An antibody Fv against O-spanin

The starting design was an antibody Fv modeled against O-spanin from Caudoviricetes phages.

Target sequence: MVLPPEEHKQPPLPVLPKPQPVRTETVKWQVVQVNGESLFAVTAQGYEALARNLAETIRWAKEASWQLDFYRETRQSAETQGDKK

Starting heavy and light chains: VH: EVQLVESGGGLVQPGGSLRLSCAASGFTFSNYYMHWVRQAPGKGLEWVGAIFPFSGYTNYADSVKGRFTISADTSKNTAYLQMNSLRAEDTAVYYCARGGFFPLFDGFSYWGQGTLVTVSS VL: DIQMTQSPSSLSASVGDRVTITCRASQVISLLLAWYQQKPGKAPKLLIYAADFLQSGVPSRFSGSGSGTDFTLTISSLQPEDFATYYCQQHYGYPYTFGQGTKVEIK

Folding the sequences together gives this model.
């Protein structure tokens, strides 16, 4: 009979809240022809909305990356303390 | 080389009018938001308004709405601030500044030297 | 309107000190915050944009951090040329607004 590996006595990892959700603004696009080329166009307000959407996406990624770094550092500390077997 | 040069500042009486100019060079003027920012003597910075020169799309601070008008002449690479119904609290150094190509990310990376507007009896 | 509150309003520090200035927005502004340096009689100079991106030509001792509502400008080793007033600015929504400024003086 093979027993499961003995679990290390490590403190449980904290559960950080998820970063605030990304909520995007609606962007209205239109197709315009300029010198025989099709372009996808937005108004100035649409361009600003795109910028805010991008900022929110980047914000979420940075906060998630910070939380990932936190978990990686906490894991490494627990492994150093619980080095048994 | 990006350059912004303000002109048109001076002394004006309350209730008067003044037009400031911001002559731009070294970039495709119509593609960048242009901003006006003012600073009263010994005080902090206050955003006045912006224009996207290609479209003429504008926004204003509440403190100047209805009294100030921002415009641009793309053939002269120049933005304007028309100031009407001036008040003593409008006394400030007025700067023009260029926003980034992507209007909300880049901050105001280029500024003019400023032009002083004094509103006094 | 989005209110921007800087802290402290002024500080004195020695050359070589680490200096930290904070900026708090009255509502979420994502990462759409810039930091400016202004010396007397001069126009403001952009230091940091989009919360933590260093503007070209700005010394690496300047750094930014934060997102959402709480932001920090750090000068890792204060130099004599860093005497100035520092402003944060949000450009998430109109009207754009500046913090009240932080004056940095060397002892």

Numbering runs sequentially along each chain, and binder residues are labeled heavy or light. The Fv sat along a helical stretch of the target from A44 to E63. The heavy chain covered the earlier turns, with CDR-H3 against target Y47, A51, L54, A55 and I58, while the light chain extended to target K62 and E63. All structures and binding outcomes here were computed, not measured.

Step 1. Heavy F105L replaced a CDR-H3 ring that rested against target A55 and I58. The mutation was expected to leave affinity intact, and the starting design remained the current lead. Leucine met target L54 and A55, suggesting that this nonpolar patch accepted an aliphatic side chain as readily as a ring.

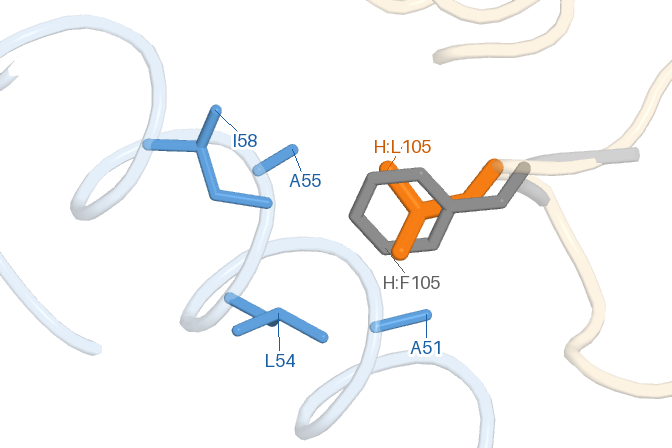
Heavy F105L beside target A51, L54, A55 and I58, with the old side chain in gray, the new one in orange and target residues in blue. Throughout, dashed lines are the polar contacts of just the one model drawn; only those that persist from model to model count as bonds in the text.

Step 2. Light Y92W enlarged a CDR-L3 side chain that lay against target R52. The variant was predicted to perform better than the current lead and replaced it. Tryptophan kept R52 and reached target E56, probably because its broader ring covered more of these long side chains. Elsewhere, heavy F102 gained target L50 and light L31 lost target A55.

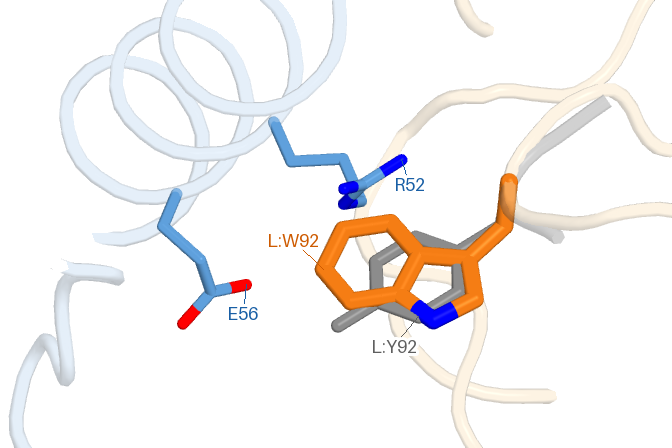
Light Y92W with target R52 and E56.

Step 3. Heavy F102L and F105G were combined with light D52G and W92Y. The phenylalanines had covered the target's nonpolar face from Y47 to I58, light D52 had formed a salt bridge with target K62, and light W92 had met target R52 and E56. Predicted binding dropped sharply, and the set was discarded. The variant could not be placed reliably, plausibly because it gave up hydrophobic surface and a charge pair together.

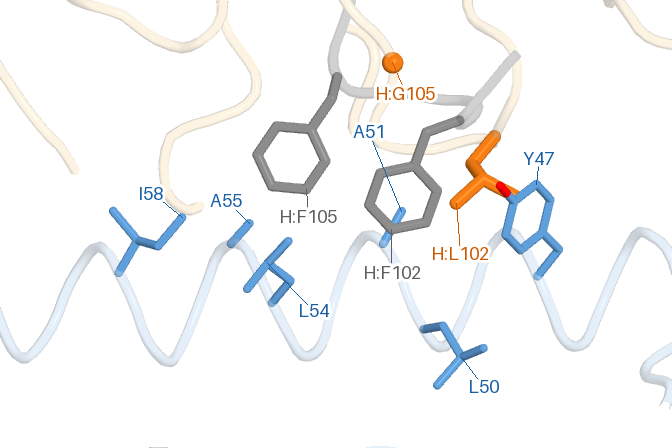
Heavy F102L and F105G laid onto the earlier design's pose, near target Y47, A51, L54 and I58.

Step 4. Heavy Y57Q removed a CDR-H2 tyrosine that lay across target A44, Q45 and E48 and hydrogen-bonded to E48. The modeled interaction was weakened, so tyrosine stayed. Glutamine only grazed A44 and Q45, and light Y94 also lost its hold on E48. A polar group alone apparently could not replace the ring's reach and flat surface.

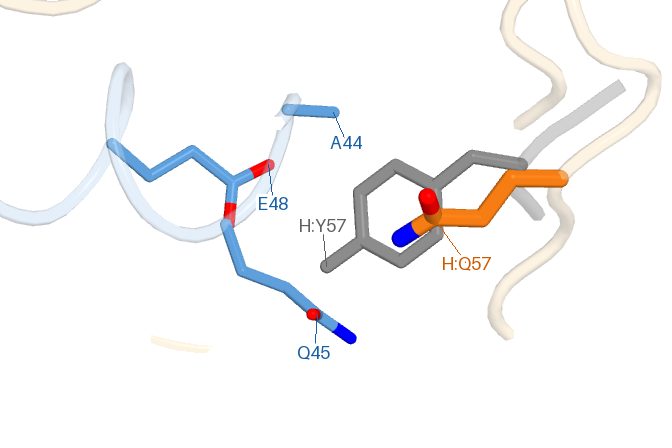
Heavy Y57Q with target A44, Q45 and E48.

Step 5. Heavy Y32H changed a CDR-H1 residue with no lasting target contact. The variant kept the predicted strength of the current lead and was not adopted. Histidine also stayed clear of the target, which likely explained the tolerance. Light F53 gained contact with target K62, while heavy F102 lost target L50.

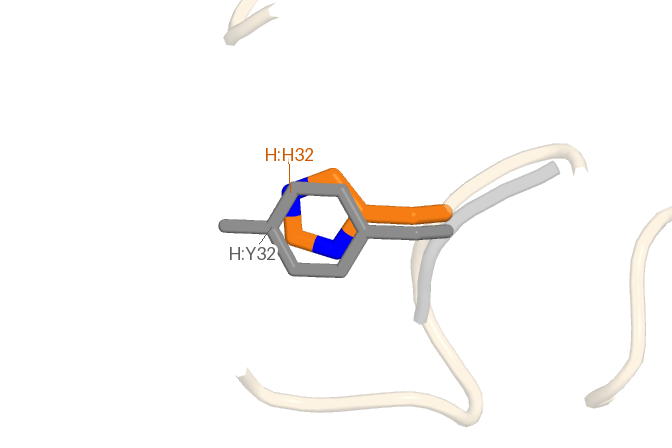
Heavy Y32H, with no target residue close enough to draw.

Step 6. Heavy F105L was introduced with light V28R, A50G and F53D. Heavy F105 had touched target A55 and I58, light V28 had been unengaged, and light A50 and F53 had brushed target K62. The set made a stronger predicted binder and became the current lead. Heavy L105 met target A51, and light R28 reached target Q20 in a loop, despite lying near the like charge of target R59. Light G50 and D53 made no persistent contact. Since F105L alone had been neutral, the light mutations probably contributed, but none was isolated.

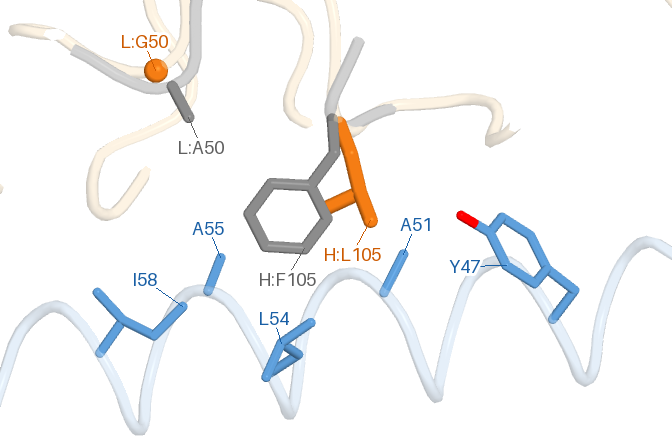
Heavy F105L and light A50G, shown with target A51, L54, A55 and I58.

Step 7. Heavy P103M and L105K were combined with light R28H and Y94F. Heavy P103 had touched target Y47 and made a backbone hydrogen bond to it, while heavy L105, light R28 and light Y94 had met target A51, Q20 and E48, respectively. The mutations were expected to lower affinity greatly and were rejected. The pose shifted, heavy M103 kept Y47 without the hydrogen bond, and heavy K105 disengaged, perhaps because its charge suited the nonpolar patch poorly. Light F94 still touched E48, and light H28 gained target E56 and R59, evidently without compensating.

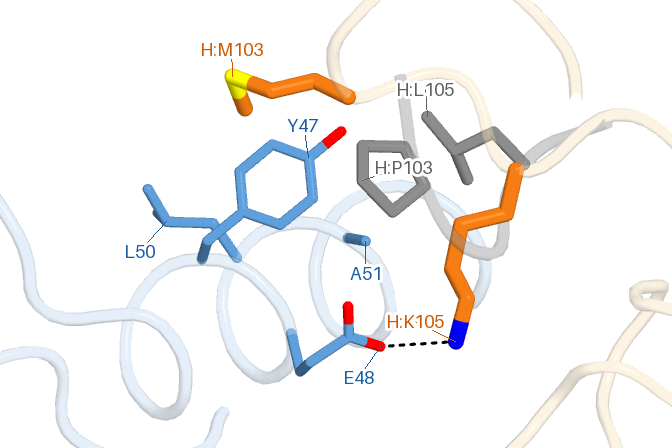
Heavy P103M and L105K near target Y47, E48, L50 and A51, with the old binder laid onto the new pose.

Step 8. Heavy L105F and light R28V, G50A and W92Y restored starting residues. Heavy L105 had touched target A51, light R28 target Q20, and light W92 target R52 and E56, with a backbone hydrogen bond to R52; light G50 had been free. The variant was predicted to perform worse than the current lead, which was retained. Heavy F105 covered more of the helix and light A50 skimmed target K62, but light V28 lost Q20 and light Y92 lost E56 and the hydrogen bond. Given step 2, removing tryptophan was a likely contributor.

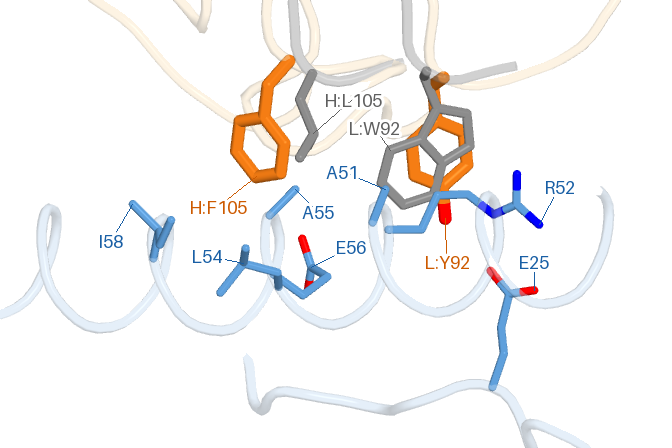
Heavy L105F and light W92Y with target A51, R52, L54, A55, E56 and I58.

Step 9. Heavy Y57E, F102I and L104Y were combined with light R28N. The old residues had touched, in order, target A44 and Q45, Y47, E48 and A51, and Q20. Computed binding fell steeply, and the set was dropped. No dependable pose emerged. Glutamate near target E48 may have been repelled, and tyrosine at heavy 104 may have crowded the helix, but neither was tested alone.

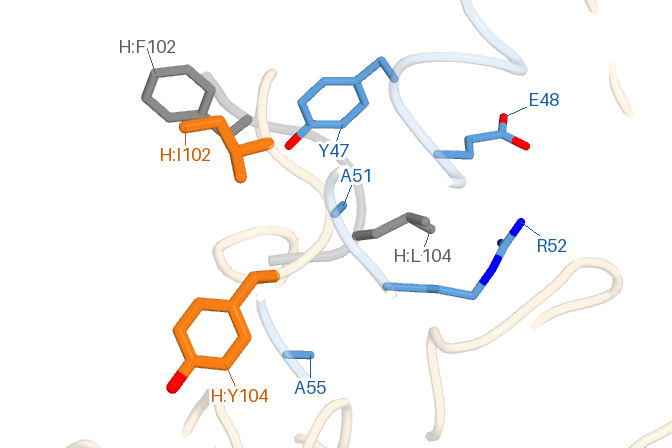
Heavy L104Y and F102I laid onto the earlier design's pose, near target Y47, E48, A51 and R52.

Step 10. Heavy L105M accompanied light L32F, D52M and W92F. The leucines had rested against target A51 and A55, respectively, light D52 had paired with target K62, and light W92 had engaged target R52 and E56. The predicted interaction was greatly weakened, and the current lead stood. The binding position became uncertain. As in step 3, the salt bridge and tryptophan were removed together, a plausible cause, although added bulk at light 32 could also have mattered.

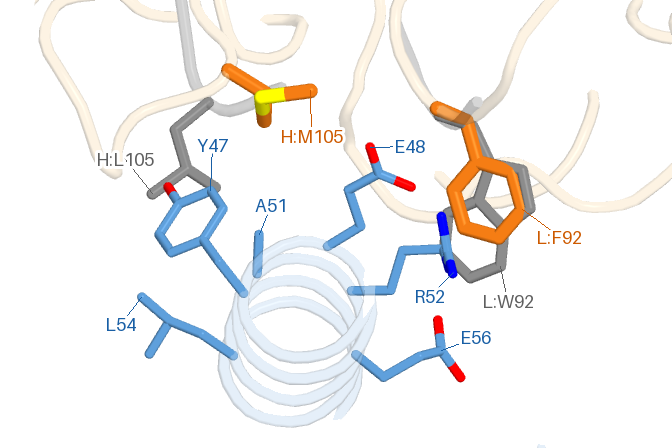
Light W92F and heavy L105M laid onto the earlier design's pose, near target A51, R52, L54 and E56.

Step 11. Heavy F102K, P103K and D106A were combined with light L31I. Heavy F102 and P103 had contacted target Y47, heavy D106 had been unengaged, and light L31 had met target I58, R59 and K62. The variant gained predicted strength over the current lead and succeeded it. Light I31 lay against target A55, I58 and R59. Heavy K103 only brushed Y47, and heavy K102 and A106 made no stable contact. However, heavy Y33 gained Y47 and a hydrogen bond to the target A44 backbone, and the heavy F101 backbone bonded to Y47. The gain may have reflected this reseating, with no single mutation shown to be responsible.

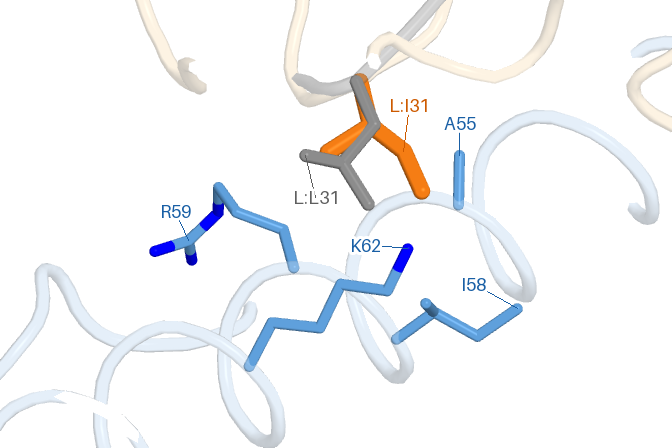
Light L31I with target A55, I58, R59 and K62.

Step 12. Heavy Y33M, Y57L and G100D were combined with light I31V. Both tyrosines had hydrogen-bonded to target E48 and contacted its neighbors, heavy G100 had grazed target Y47, and light I31 had spanned target A55, I58 and R59. The result was a much weaker predicted binder and was set aside. Heavy M33 and D100 stood clear, heavy L57 scarcely reached target A44 and Q45, and light V31 lost I58. Light Y94 also released E48. Loss of the tyrosine network around that glutamate probably outweighed new contacts elsewhere.

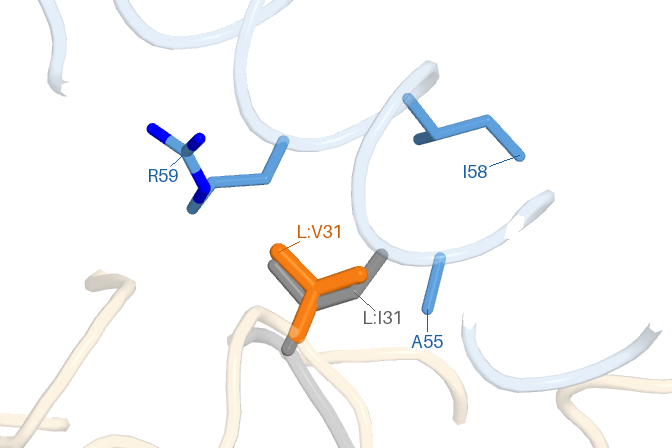
Light I31V with target A55, I58 and R59.

Step 13. Heavy Y33E was introduced with light I31Y, A51D and W92Y. Heavy Y33 had held target A44, Y47 and E48, light I31 and W92 had covered the target helix from R52 to R59, and light A51 had been free. The mutations were expected to lower affinity substantially and were not kept. Modeling gave no trustworthy placement. Replacing a hydrogen-bond donor beside E48 with a like charge was one plausible cause, and crowding at light 31 another.

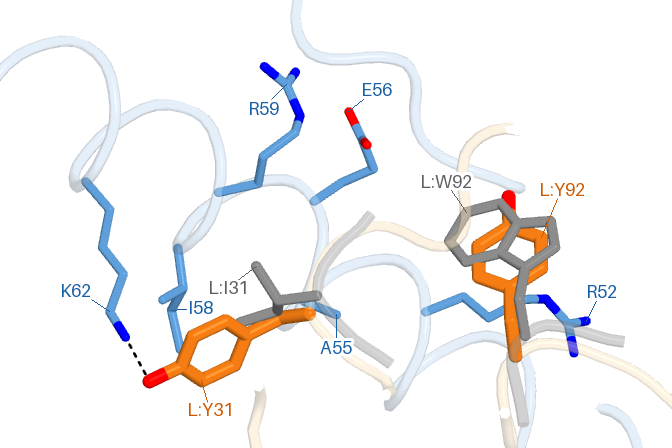
Light I31Y and W92Y with target R52, A55, E56, I58 and R59.

Step 14. Heavy L104V shortened a side chain touching target Y47, A51 and L54. The variant was predicted to perform on par with the current lead, and leucine was retained. Valine kept only Y47, so the contacts did not explain the unchanged outcome.

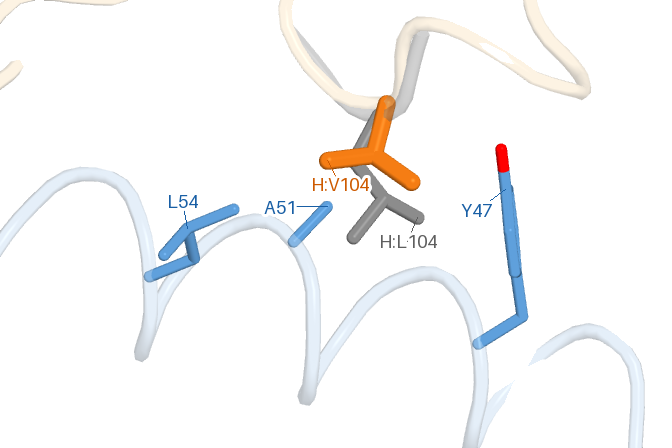
Heavy L104V with target Y47, A51 and L54.

Step 15. Light D53L replaced a CDR-L2 aspartate that made no sustained target contact. Predicted binding stayed level, and the mutation was not carried forward. Leucine was equally unengaged, suggesting that the charge here mattered little.

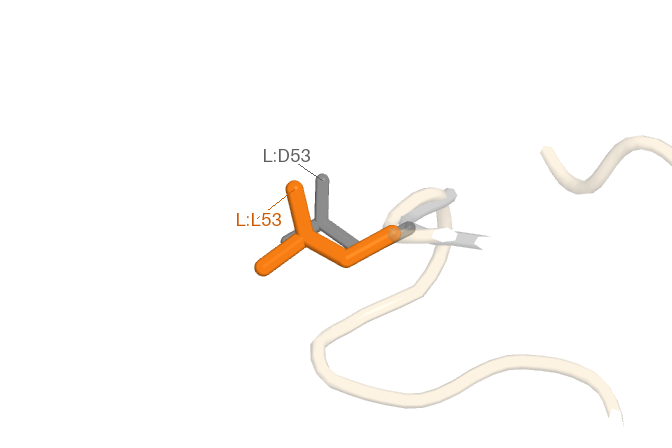
Light D53L, with no target residue close enough to draw.

The best design came from step 11 and carried heavy F102K, P103K, F105L and D106A with light V28R, L31I, A50G, F53D and Y92W. Its predicted binding was far better than that of the start, with moderate confidence in the modeled interface.

Final heavy and light chains: VH: EVQLVESGGGLVQPGGSLRLSCAASGFTFSNYYMHWVRQAPGKGLEWVGAIFPFSGYTNYADSVKGRFTISADTSKNTAYLQMNSLRAEDTAVYYCARGGFKKLLAGFSYWGQGTLVTVSS VL: DIQMTQSPSSLSASVGDRVTITCRASQRISILLAWYQQKPGKAPKLLIYGADDLQSGVPSRFSGSGSGTDFTLTISSLQPEDFATYYCQQHWGYPYTFGQGTKVEIK

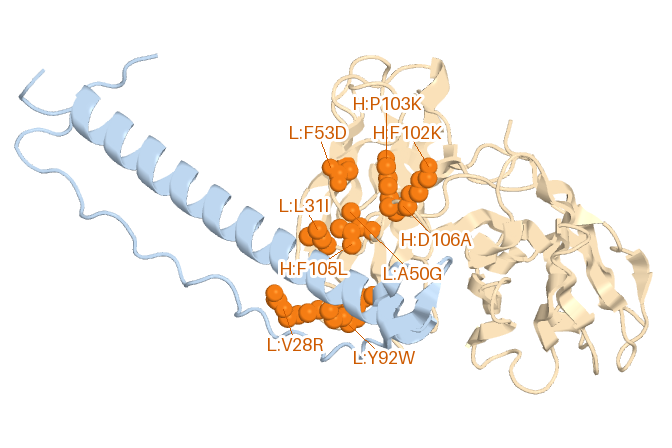
The final complex, with the target in pale blue, the binder in pale orange and side chains that differ from the start as orange spheres.

For this target, the predictions favored tyrosines at heavy 33, heavy 57 and light 94, supplying rings and hydrogen-bond donors around target E48, and tryptophan at light 92 across target R52 and E56. Only heavy 57 and light 92 among these were tested alone. The nonpolar face from target Y47 to I58 suited medium hydrophobic side chains at heavy 104 and 105 and light 31 and 32, with some latitude in size at the heavy positions. The best model also retained the heavy F101 backbone bond to target Y47, hydrogen bonds from light S30 and S67 to target E56 and E63, and the salt bridge from light D52 to target K62. Heavy 32 and light 53 tolerated substitution. The predictions disfavored removing the rings at heavy 57 or light 92 and, on evidence from combined mutations only, placing acids near target E48, putting glycine or lysine at heavy 105, or giving up the salt bridge.